The starting design is a nanobody that sits against the molybdopterin synthase sulfur carrier subunit from Gammaproteobacteria, using all three CDRs and part of its framework. Both complexes and binding outcomes here come from modeling, so they are predictions rather than measurements.

Target: MKANQIHIRFFASLREAVGCAELVQPLSEACQAADLLTMLANRKELAAVDFAERNLLVAINQQLAGWQDWVTPGDEVAFFPPVTGG

Starting nanobody: QVQLVESGGGLVQAGGSLRLSCAASESLGSNDYMGWFRQAPGPEREFVATIRWDSGRTYYRNSVKGRFTISRDNAKNTVYLQMNNMKPEDTAVYYCAAQRGDPSNPYRAIDYWGQGTQVTVSS

Predicted starting complex, target first:
Amino acid sequence: MKANQIHIRFFASLREAVGCAELVQPLSEACQAADLLTMLANRKELAAVDFAERNLLVAINQQLAGWQDWVTPGDEVAFFPPVTGG
Amino acid sequence: QVQLVESGGGLVQAGGSLRLSCAASESLGSNDYMGWFRQAPGPEREFVATIRWDSGRTYYRNSVKGRFTISRDNAKNTVYLQMNNMKPEDTAVYYCAAQRGDPSNPYRAIDYWGQGTQVTVSS
């Protein structure tokens, strides 16, 4: 049932703060990535995670995206802090 | 400041068609969106359709898919909404919206709105 939901993944220090690597978010209509983050921040089990104070990036279906970009039901969305690596 | 001017609203019979236009006062960039929201009596505007300016990728509210088509004319900075097979539940004030934002910052979205144009679908 890919309709009406999306698959969310968390990486790095955000994964640690959230306490899980992934979750399913109900979504029946397309929304922007920024709105999705707001939906997550409003979930009771994530209330202790301060998404707004974190410097986060978003990827939609494994492609780096901007926060104005649209997410549709069935998408996979990843949130993560900026990675500094050699 | 981007100004948006809508046109094309009016009264239409159920099953009929209307075409809305919205001209932007400034060029849209590669990370920008233009689209349409609507508001029936009540506090919330609801998303109808949007188009990514550079790629032309479109997104629609489920209830309008297959009936409404959004398109753009890059040279005229104009977005269009073709509304076919209209239903009484499509009655609303339709607002053109443009969004400029920093794709790396969720708190830097700059939204511009038109004045709205009334669309009324009679049964």
């Amino acid at each position: 049932m890919k309709a009406n939901q999306i698959h969310i993944r968390f990486f790095a220090s955000l994964r640690e703060a959230v306490g899980c690597a992934e979750l399913v978010q109900p979504l029946s209509e397309a929304c922007q990535a920024a709105d999705l983050l707001t939906m997550l921040a409003n979930r009771k089990e994530l209330a202790a995670v301060d998404f707004a104070e974190r410097n986060l990036l978003v990827a939609i279906n494994q492609q780096l995206a901007g926060w104005q970009d649209w997410v549709t039901p069935g998408d996979e969305v990843a949130f993560f802090p900026p990675v500094t690596g050699g | 400041q981007v100004q948006l001017v809508e046109s094309g609203g009016g009264l239409v019979q159920a099953g009929g068609s209307l075409r809305l236009s919205c001209a932007a006062s400034e060029s849209l960039g590669s990370n920008d969106y233009m689209g349409w929201f609507r508001q029936a009596p009540g506090p919330e505007r609801e998303f109808v359709a949007t188009i990514r300016w550079d790629s032309g990728r479109t997104y629609y509210r489920n209830s309008v898919k297959g009936r409404f088509t959004i398109s753009r004319d890059n040279a005229k900075n104009t977005v269009y909404l073709q509304m076919n097979n209209m239903k009484p539940e499509d009655t609303a004030v339709y607002y053109c919206a443009a969004q400029r934002g920093d794709p790396s910052n969720p708190y830097r979205a700059i939204d511009y709105w038109g004045q709205g144009t009334q669309v009324t679908v009679s049964s």

Numbering runs sequentially along each chain, with no antibody scheme. The site is mostly loop. Target W70 lies against the binder's Y33 (CDR1), F47 (framework), T50 and Y59 (both CDR2). Next door, target D69 takes a hydrogen bond from binder Y33 and a salt bridge from binder R52. In CDR3, Q99 meets target Q32 and Q68, and P106 rests on target W67. Framework N62 hydrogen-bonds to target S28 and E29. Each mutant is built on the best design so far, the incumbent, and compared with it.

## Mutant 1: positions 103 and 108

We begin in CDR3, with P to S at position 103 and R to E at position 108. Neither original residue has a steady hold on the target. The mutant is predicted to bind far more weakly, and no reliable pose emerges. Freeing a proline or reversing a charge could disturb the loop, but the two effects cannot be separated.

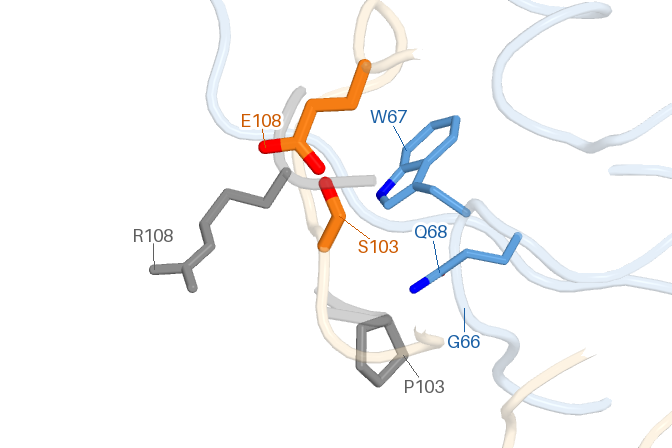
P to S at 103 and R to E at 108, overlaid on the earlier pose, with old side chains gray, new ones orange, and target G66, W67 and Q68 blue. Dashes in these pictures mark polar contacts in a single prediction; the text counts only contacts that most of the models share.

## Mutant 2: positions 99 and 105

Q to Y at position 99 comes with N to F at position 105. Binder Q99 hydrogen-bonds to target Q32 and packs against Q68, while N105 makes no lasting contact. The pair badly underperforms in silico, and its placement is uncertain. A rigid ring may fit poorly where a flexible amide sat, though either replacement could be responsible.

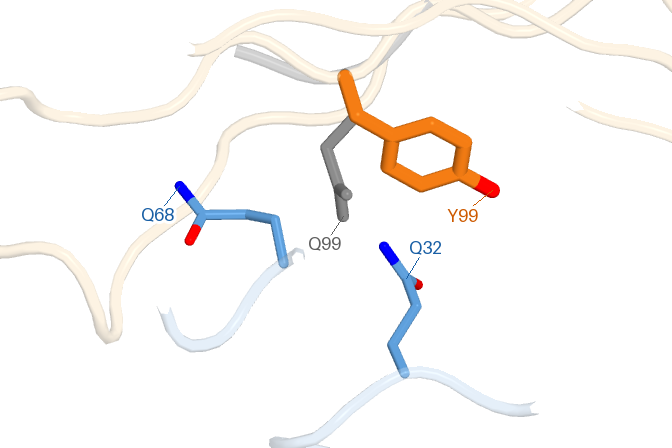
Q to Y at 99, overlaid on the earlier pose beside target Q32 and Q68.

## Mutant 3: positions 59 and 104

Next are Y to S at position 59, whose ring lies on target W70 and T72, and S to E at position 104, which has no regular partner. This is expected to be a much weaker binder, with no dependable pose. Serine is probably too small to cover the tryptophan, although the added charge may also matter.

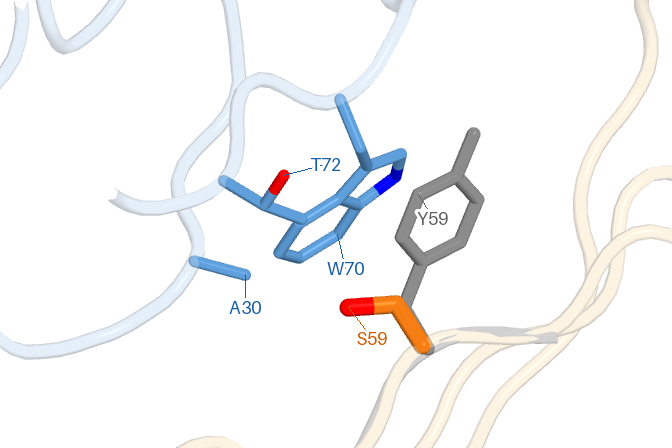
Y to S at 59, overlaid on the earlier pose near target A30, W70 and T72.

## Mutant 4: position 106

P to F at position 106 replaces the proline resting on target W67. The change is predicted to weaken binding greatly, and the complex becomes uncertain. Phenylalanine offers more hydrophobic surface, but proline's compact shape and backbone constraint may count for more here.

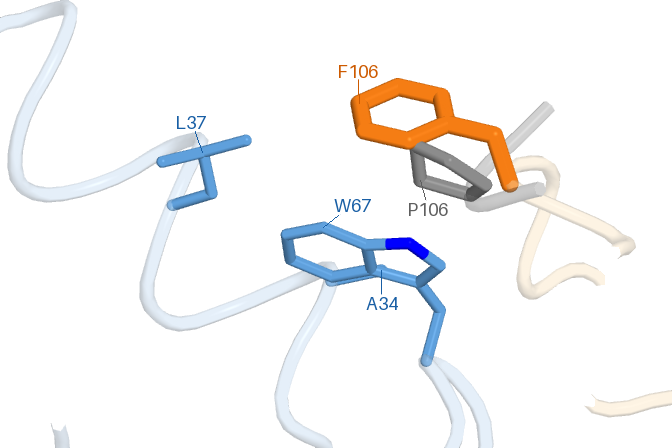
P to F at 106, with target A34, L37 and W67.

## Mutant 5: position 99

Q to M at position 99 alters only the glutamine that bonds to target Q32 and leans on Q68. The mutant is predicted to bind far worse and finds no convincing pose. Methionine is similar in size, so the missing polar amide is the likely cause.

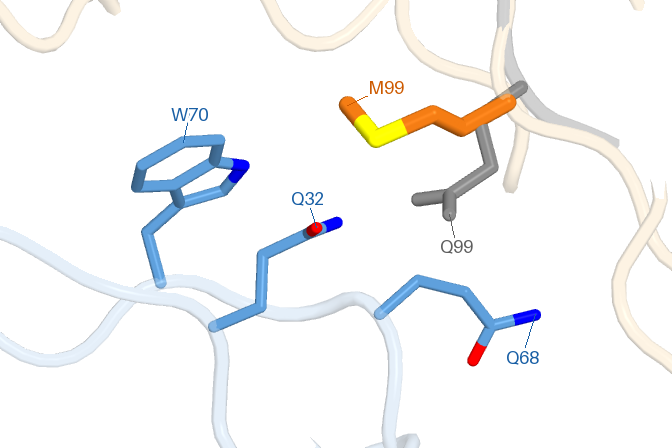
Q to M at 99, overlaid on the earlier pose among target Q32, Q68 and W70.

## Mutant 6: positions 99 and 100

Q to Y at position 99 returns, with R to S at position 100. The glutamine meets target Q32 and Q68; the arginine touches nothing consistently. Predicted binding is much weaker, and the nanobody cannot be placed reliably. Tyrosine has now fared poorly with different partners, which, alongside methionine, suggests a preference for glutamine.

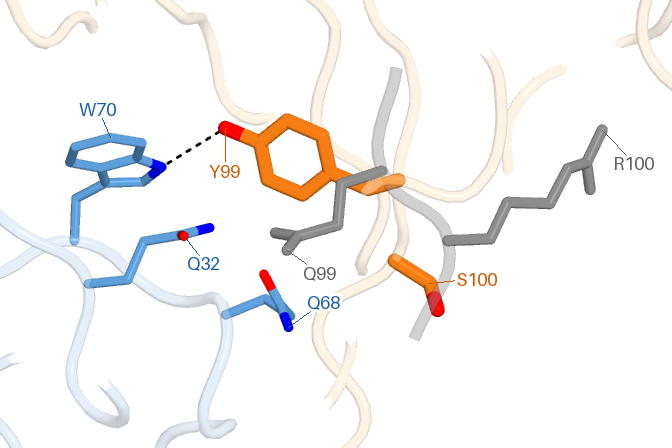
Q to Y at 99 and R to S at 100, with target Q32, Q68 and W70.

## Mutant 7: positions 33 and 106

Y to F at position 33 is paired with P to L at position 106. Binder Y33 packs along target Q68, D69 and W70 and hydrogen-bonds to D69; P106 touches target W67. Together they are predicted to weaken binding sharply, leaving no trustworthy pose. Losing either the hydroxyl or the proline could explain it.

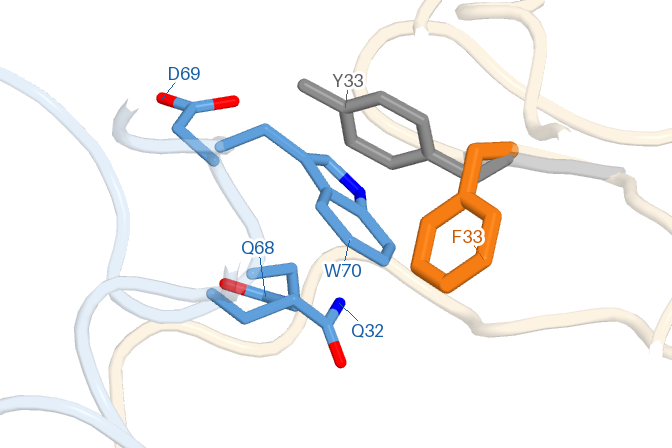
Y to F at 33, overlaid on the earlier pose with target Q32, Q68, D69 and W70.

## Mutant 8: position 54

D to G at position 54 changes a CDR2 residue with no steady target contact. This mutant is predicted to bind more tightly and becomes the incumbent. The glycine makes no lasting contact either, so any explanation is indirect: it may ease the CDR2 turn, or remove a charge unfavorable to the acidic target surface.

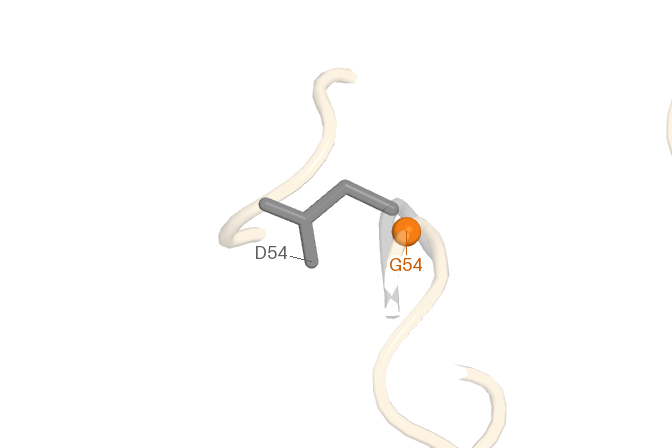
D to G at 54, with no target residue near enough to draw.

## Mutant 9: positions 59 and 107

On the G54 background come Y to F at position 59 and Y to N at position 107. Binder Y59 covers target W70 and T72. In this incumbent, Y107 packs on target L57 and bonds through its backbone to W67. The mutant underperforms in silico. F59 keeps both partners, but N107 only grazes target Q68, the pose shifts, and binder N31 loses a backbone hydrogen bond to Q68. That points toward the lost ring at 107, without isolating it.

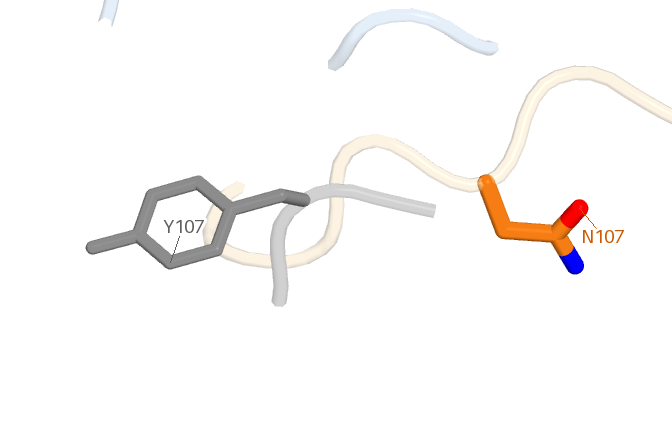
Y to N at 107, with the old binder overlaid on the new pose and no target residue near enough to draw.

## Mutant 10: position 33

Y to R at position 33 replaces the ring that spans target Q68 to W70 and bonds to D69. The result is expected to be a far weaker binder, with an unresolved pose. Arginine could in principle pair with the aspartate, but binder R52 already does, and tyrosine's flat packing surface is probably hard to replace.

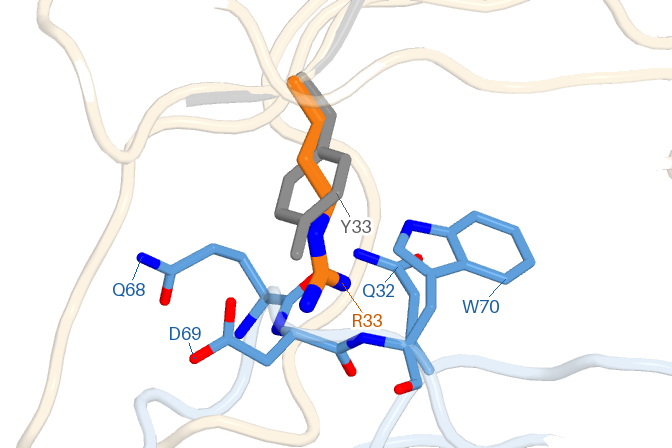
Y to R at 33, overlaid on the earlier pose with target Q32, Q68, D69 and W70.

## Mutant 11: positions 33 and 107

Two tyrosines change: Y to W at position 33, against target Q68, D69 and W70, and Y to M at position 107, against target L57 and W67. The mutant is predicted to bind much worse. W33 keeps the packing but lacks the hydrogen bond to D69. M107 packs on target W67 instead of L57, and the backbone bonds from binder 107 and N31 disappear. Greasy contact alone seems insufficient, though the blame cannot be divided.

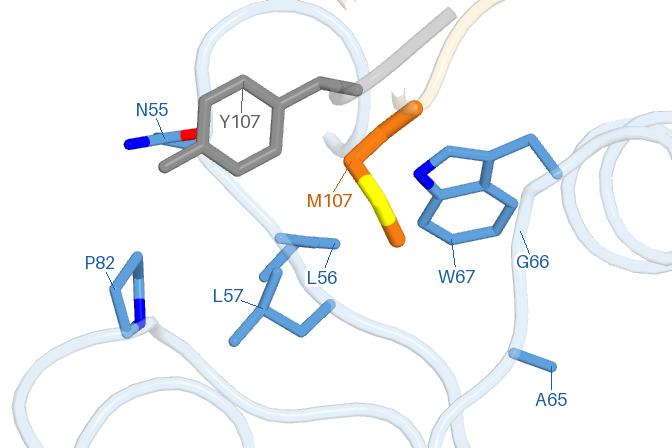
Y to M at 107, with target residues including L57, W67 and P82.

## Mutant 12: positions 52 and 109

R to Y at position 52 accompanies A to V at position 109. The arginine forms the salt bridge with target D69, and in the incumbent the alanine tucks against target W67 and Q68. In silico the pair underperforms by a wide margin, with no credible pose. Tyrosine cannot supply the charge, and branched valine may sit awkwardly.

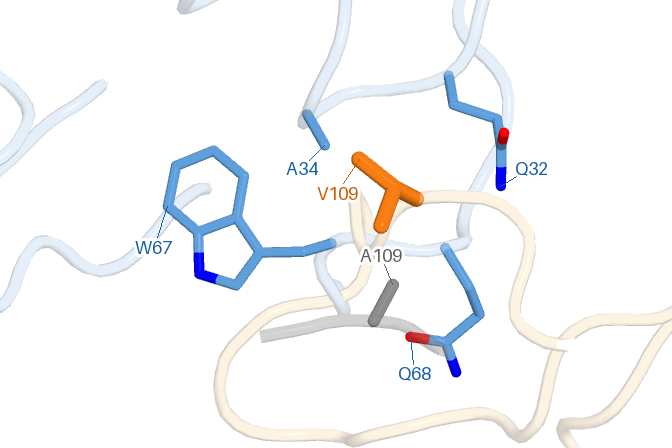
A to V at 109, overlaid on the earlier pose near target Q32, A34, W67 and Q68.

## Mutant 13: position 111

D to G at position 111 removes a CDR3 side chain that just brushes target Q32. It is predicted to bind far more weakly, and its position on the target is unclear. So faint a contact hardly explains this; glycine may loosen the base of the loop.

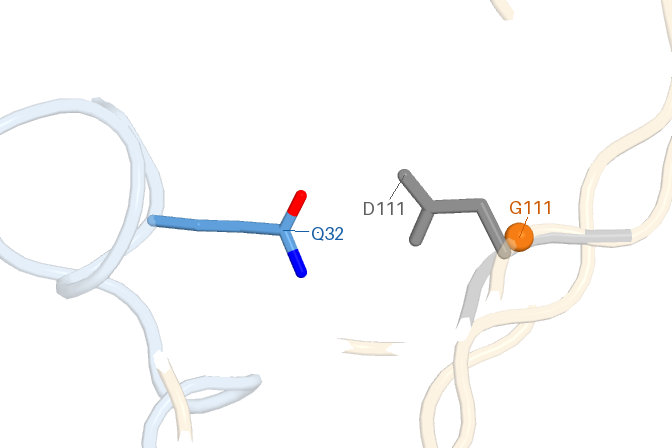
D to G at 111, overlaid on the earlier pose beside target Q32.

## Mutant 14: positions 52 and 109

Now we have R to L at position 52, the partner of target D69, and A to L at position 109, beside target W67 and Q68. The mutant is predicted to bind worse. L52 has no steady contact, while L109 keeps the alanine's partners and adds target A34. New hydrogen bonds join binder P106's backbone to target W67, and binder Y107 to target L56's backbone. These gains apparently do not repay the lost salt bridge.

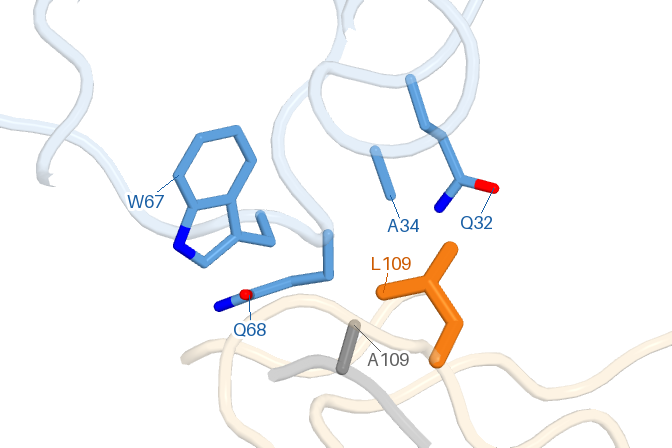
A to L at 109, with target Q32, A34, W67 and Q68.

## Mutant 15: positions 110 and 111

I to V at position 110 is combined with D to N at position 111. The isoleucine has no steady partner, and the aspartate skims target Q32. This mutant outperforms the incumbent in silico, so both replacements are carried forward. Their own contacts are unchanged, but binder Q99 now packs on target W70. CDR3 may settle a little differently, with asparagine preserving a shape that glycine could not; neither replacement is tested alone.

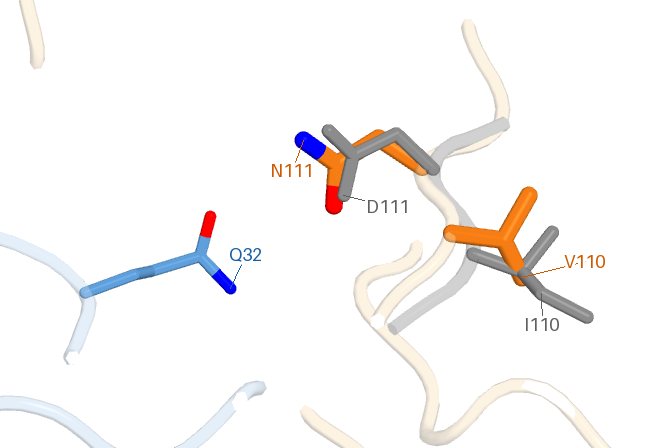
I to V at 110 and D to N at 111, with target Q32.

## Mutant 16: positions 57 and 101

R to S at position 57 in CDR2 comes with G to Y at position 101 in CDR3. The arginine makes no consistent contact, and the glycine lightly touches target Q68. The pair is predicted to weaken binding severely, and no firm pose is found. A bulky ring might crowd the target loop, but the contacts do not settle the cause.

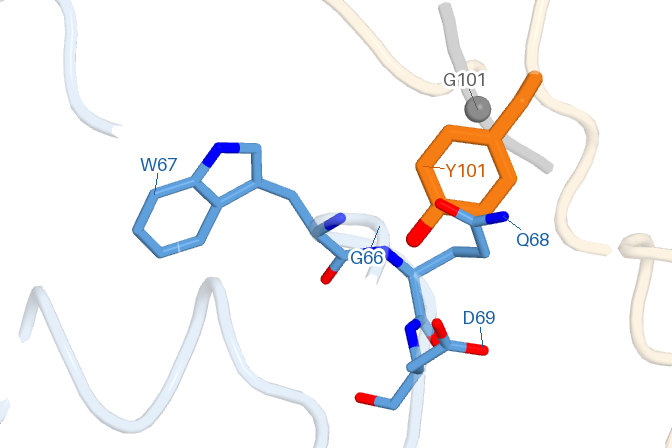
G to Y at 101, overlaid on the earlier pose near target G66, W67, Q68 and D69.

## Mutant 17: positions 33 and 109

Y to E at position 33 and A to G at position 109 both alter interface residues: the tyrosine meets target Q68, D69 and W70, and the alanine target W67 and Q68. This is expected to be a much weaker binder, without a reliable pose. Glutamate would bring negative charge up against D69, and both replacements give up packing surface.

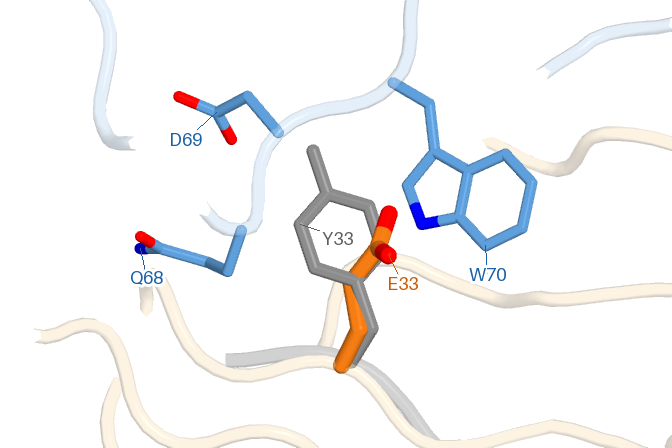
Y to E at 33, overlaid on the earlier pose with target Q68, D69 and W70.

## Mutant 18: position 108

R to P at position 108 changes a residue that now grazes target A52 and W67. The mutant is predicted to bind far worse. The pose shifts, and P108 only brushes target Q68. Binder N31 loses its backbone bond to Q68, Q99 leaves target W70, and Y107 leaves target N55. Losses this widespread suggest that arginine helps position CDR3 in a way proline cannot.

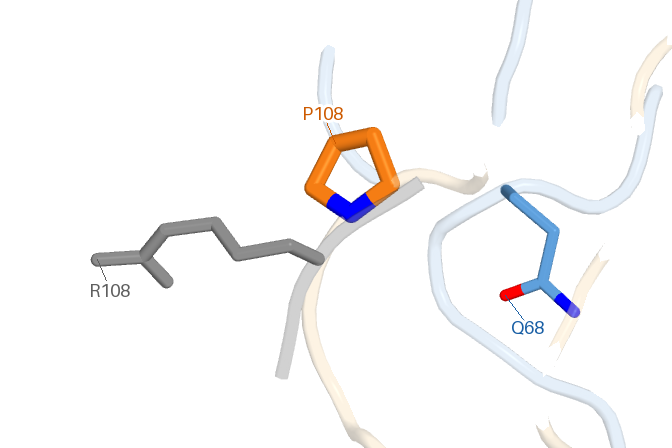
R to P at 108 beside target Q68, with the old binder overlaid on the new pose.

## Mutant 19: positions 28 and 101

L to I at position 28 in CDR1 is paired with G to E at position 101. The leucine has no steady contact, and the glycine skims target Q68. The combination is predicted to strengthen binding and becomes the incumbent. I28 still lacks a partner and E101 only skims Q68, so their contacts do not explain the gain. Position 101 can evidently carry a side chain.

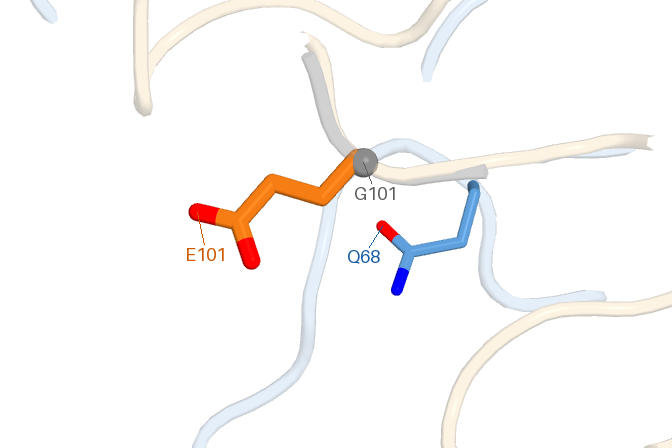
G to E at 101, with target Q68.

## What the predictions favor

Mutant 19 is the best design overall, carrying I28, G54, E101, V110 and N111. It has a confidently modeled interface and is predicted to bind far more tightly than the start.

Final nanobody: QVQLVESGGGLVQAGGSLRLSCAASESIGSNDYMGWFRQAPGPEREFVATIRWGSGRTYYRNSVKGRFTISRDNAKNTVYLQMNNMKPEDTAVYYCAAQREDPSNPYRAVNYWGQGTQVTVSS

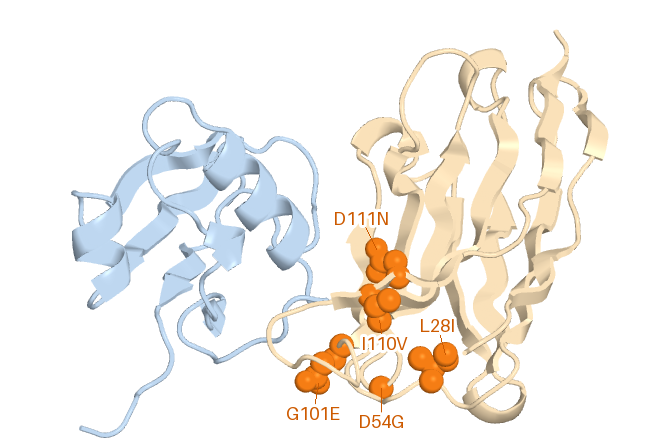
The final complex, with the target pale blue, the binder pale orange, and side chains that differ from the start as orange spheres.

The interface centers on the target loop from W67 to W70. The predictions favor an aromatic surround for target W70, supplied by binder Y33, F37, F47 and Y59, with help from T50 and Q99. For target D69 they favor a hydrogen-bonding tyrosine at binder 33 and a positive arginine at 52. Binder N31's backbone holds target Q68, and framework N62 holds target S28 and E29.

In CDR3, they favor glutamine at 99, proline at 106, and tyrosine at 107, which now spreads over target N55, L56, L57 and P82. Binder R108 bonds to the backbone of target A52, small A109 fits against target W67 and Q68, and N111 bonds to target Q32. The evidence is cleanest at binder 33, 99, 106, 108 and 111, where single replacements were tried.

Avoid trading the partners of target D69 for hydrophobic bulk, stripping the binder's rings at 59 or 107, or reshaping CDR3 with phenylalanine at 106, proline at 108 or glycine at 111. Every predicted gain comes from positions with little or no direct contact, so the predictions favor keeping the core and adjusting the loops around it.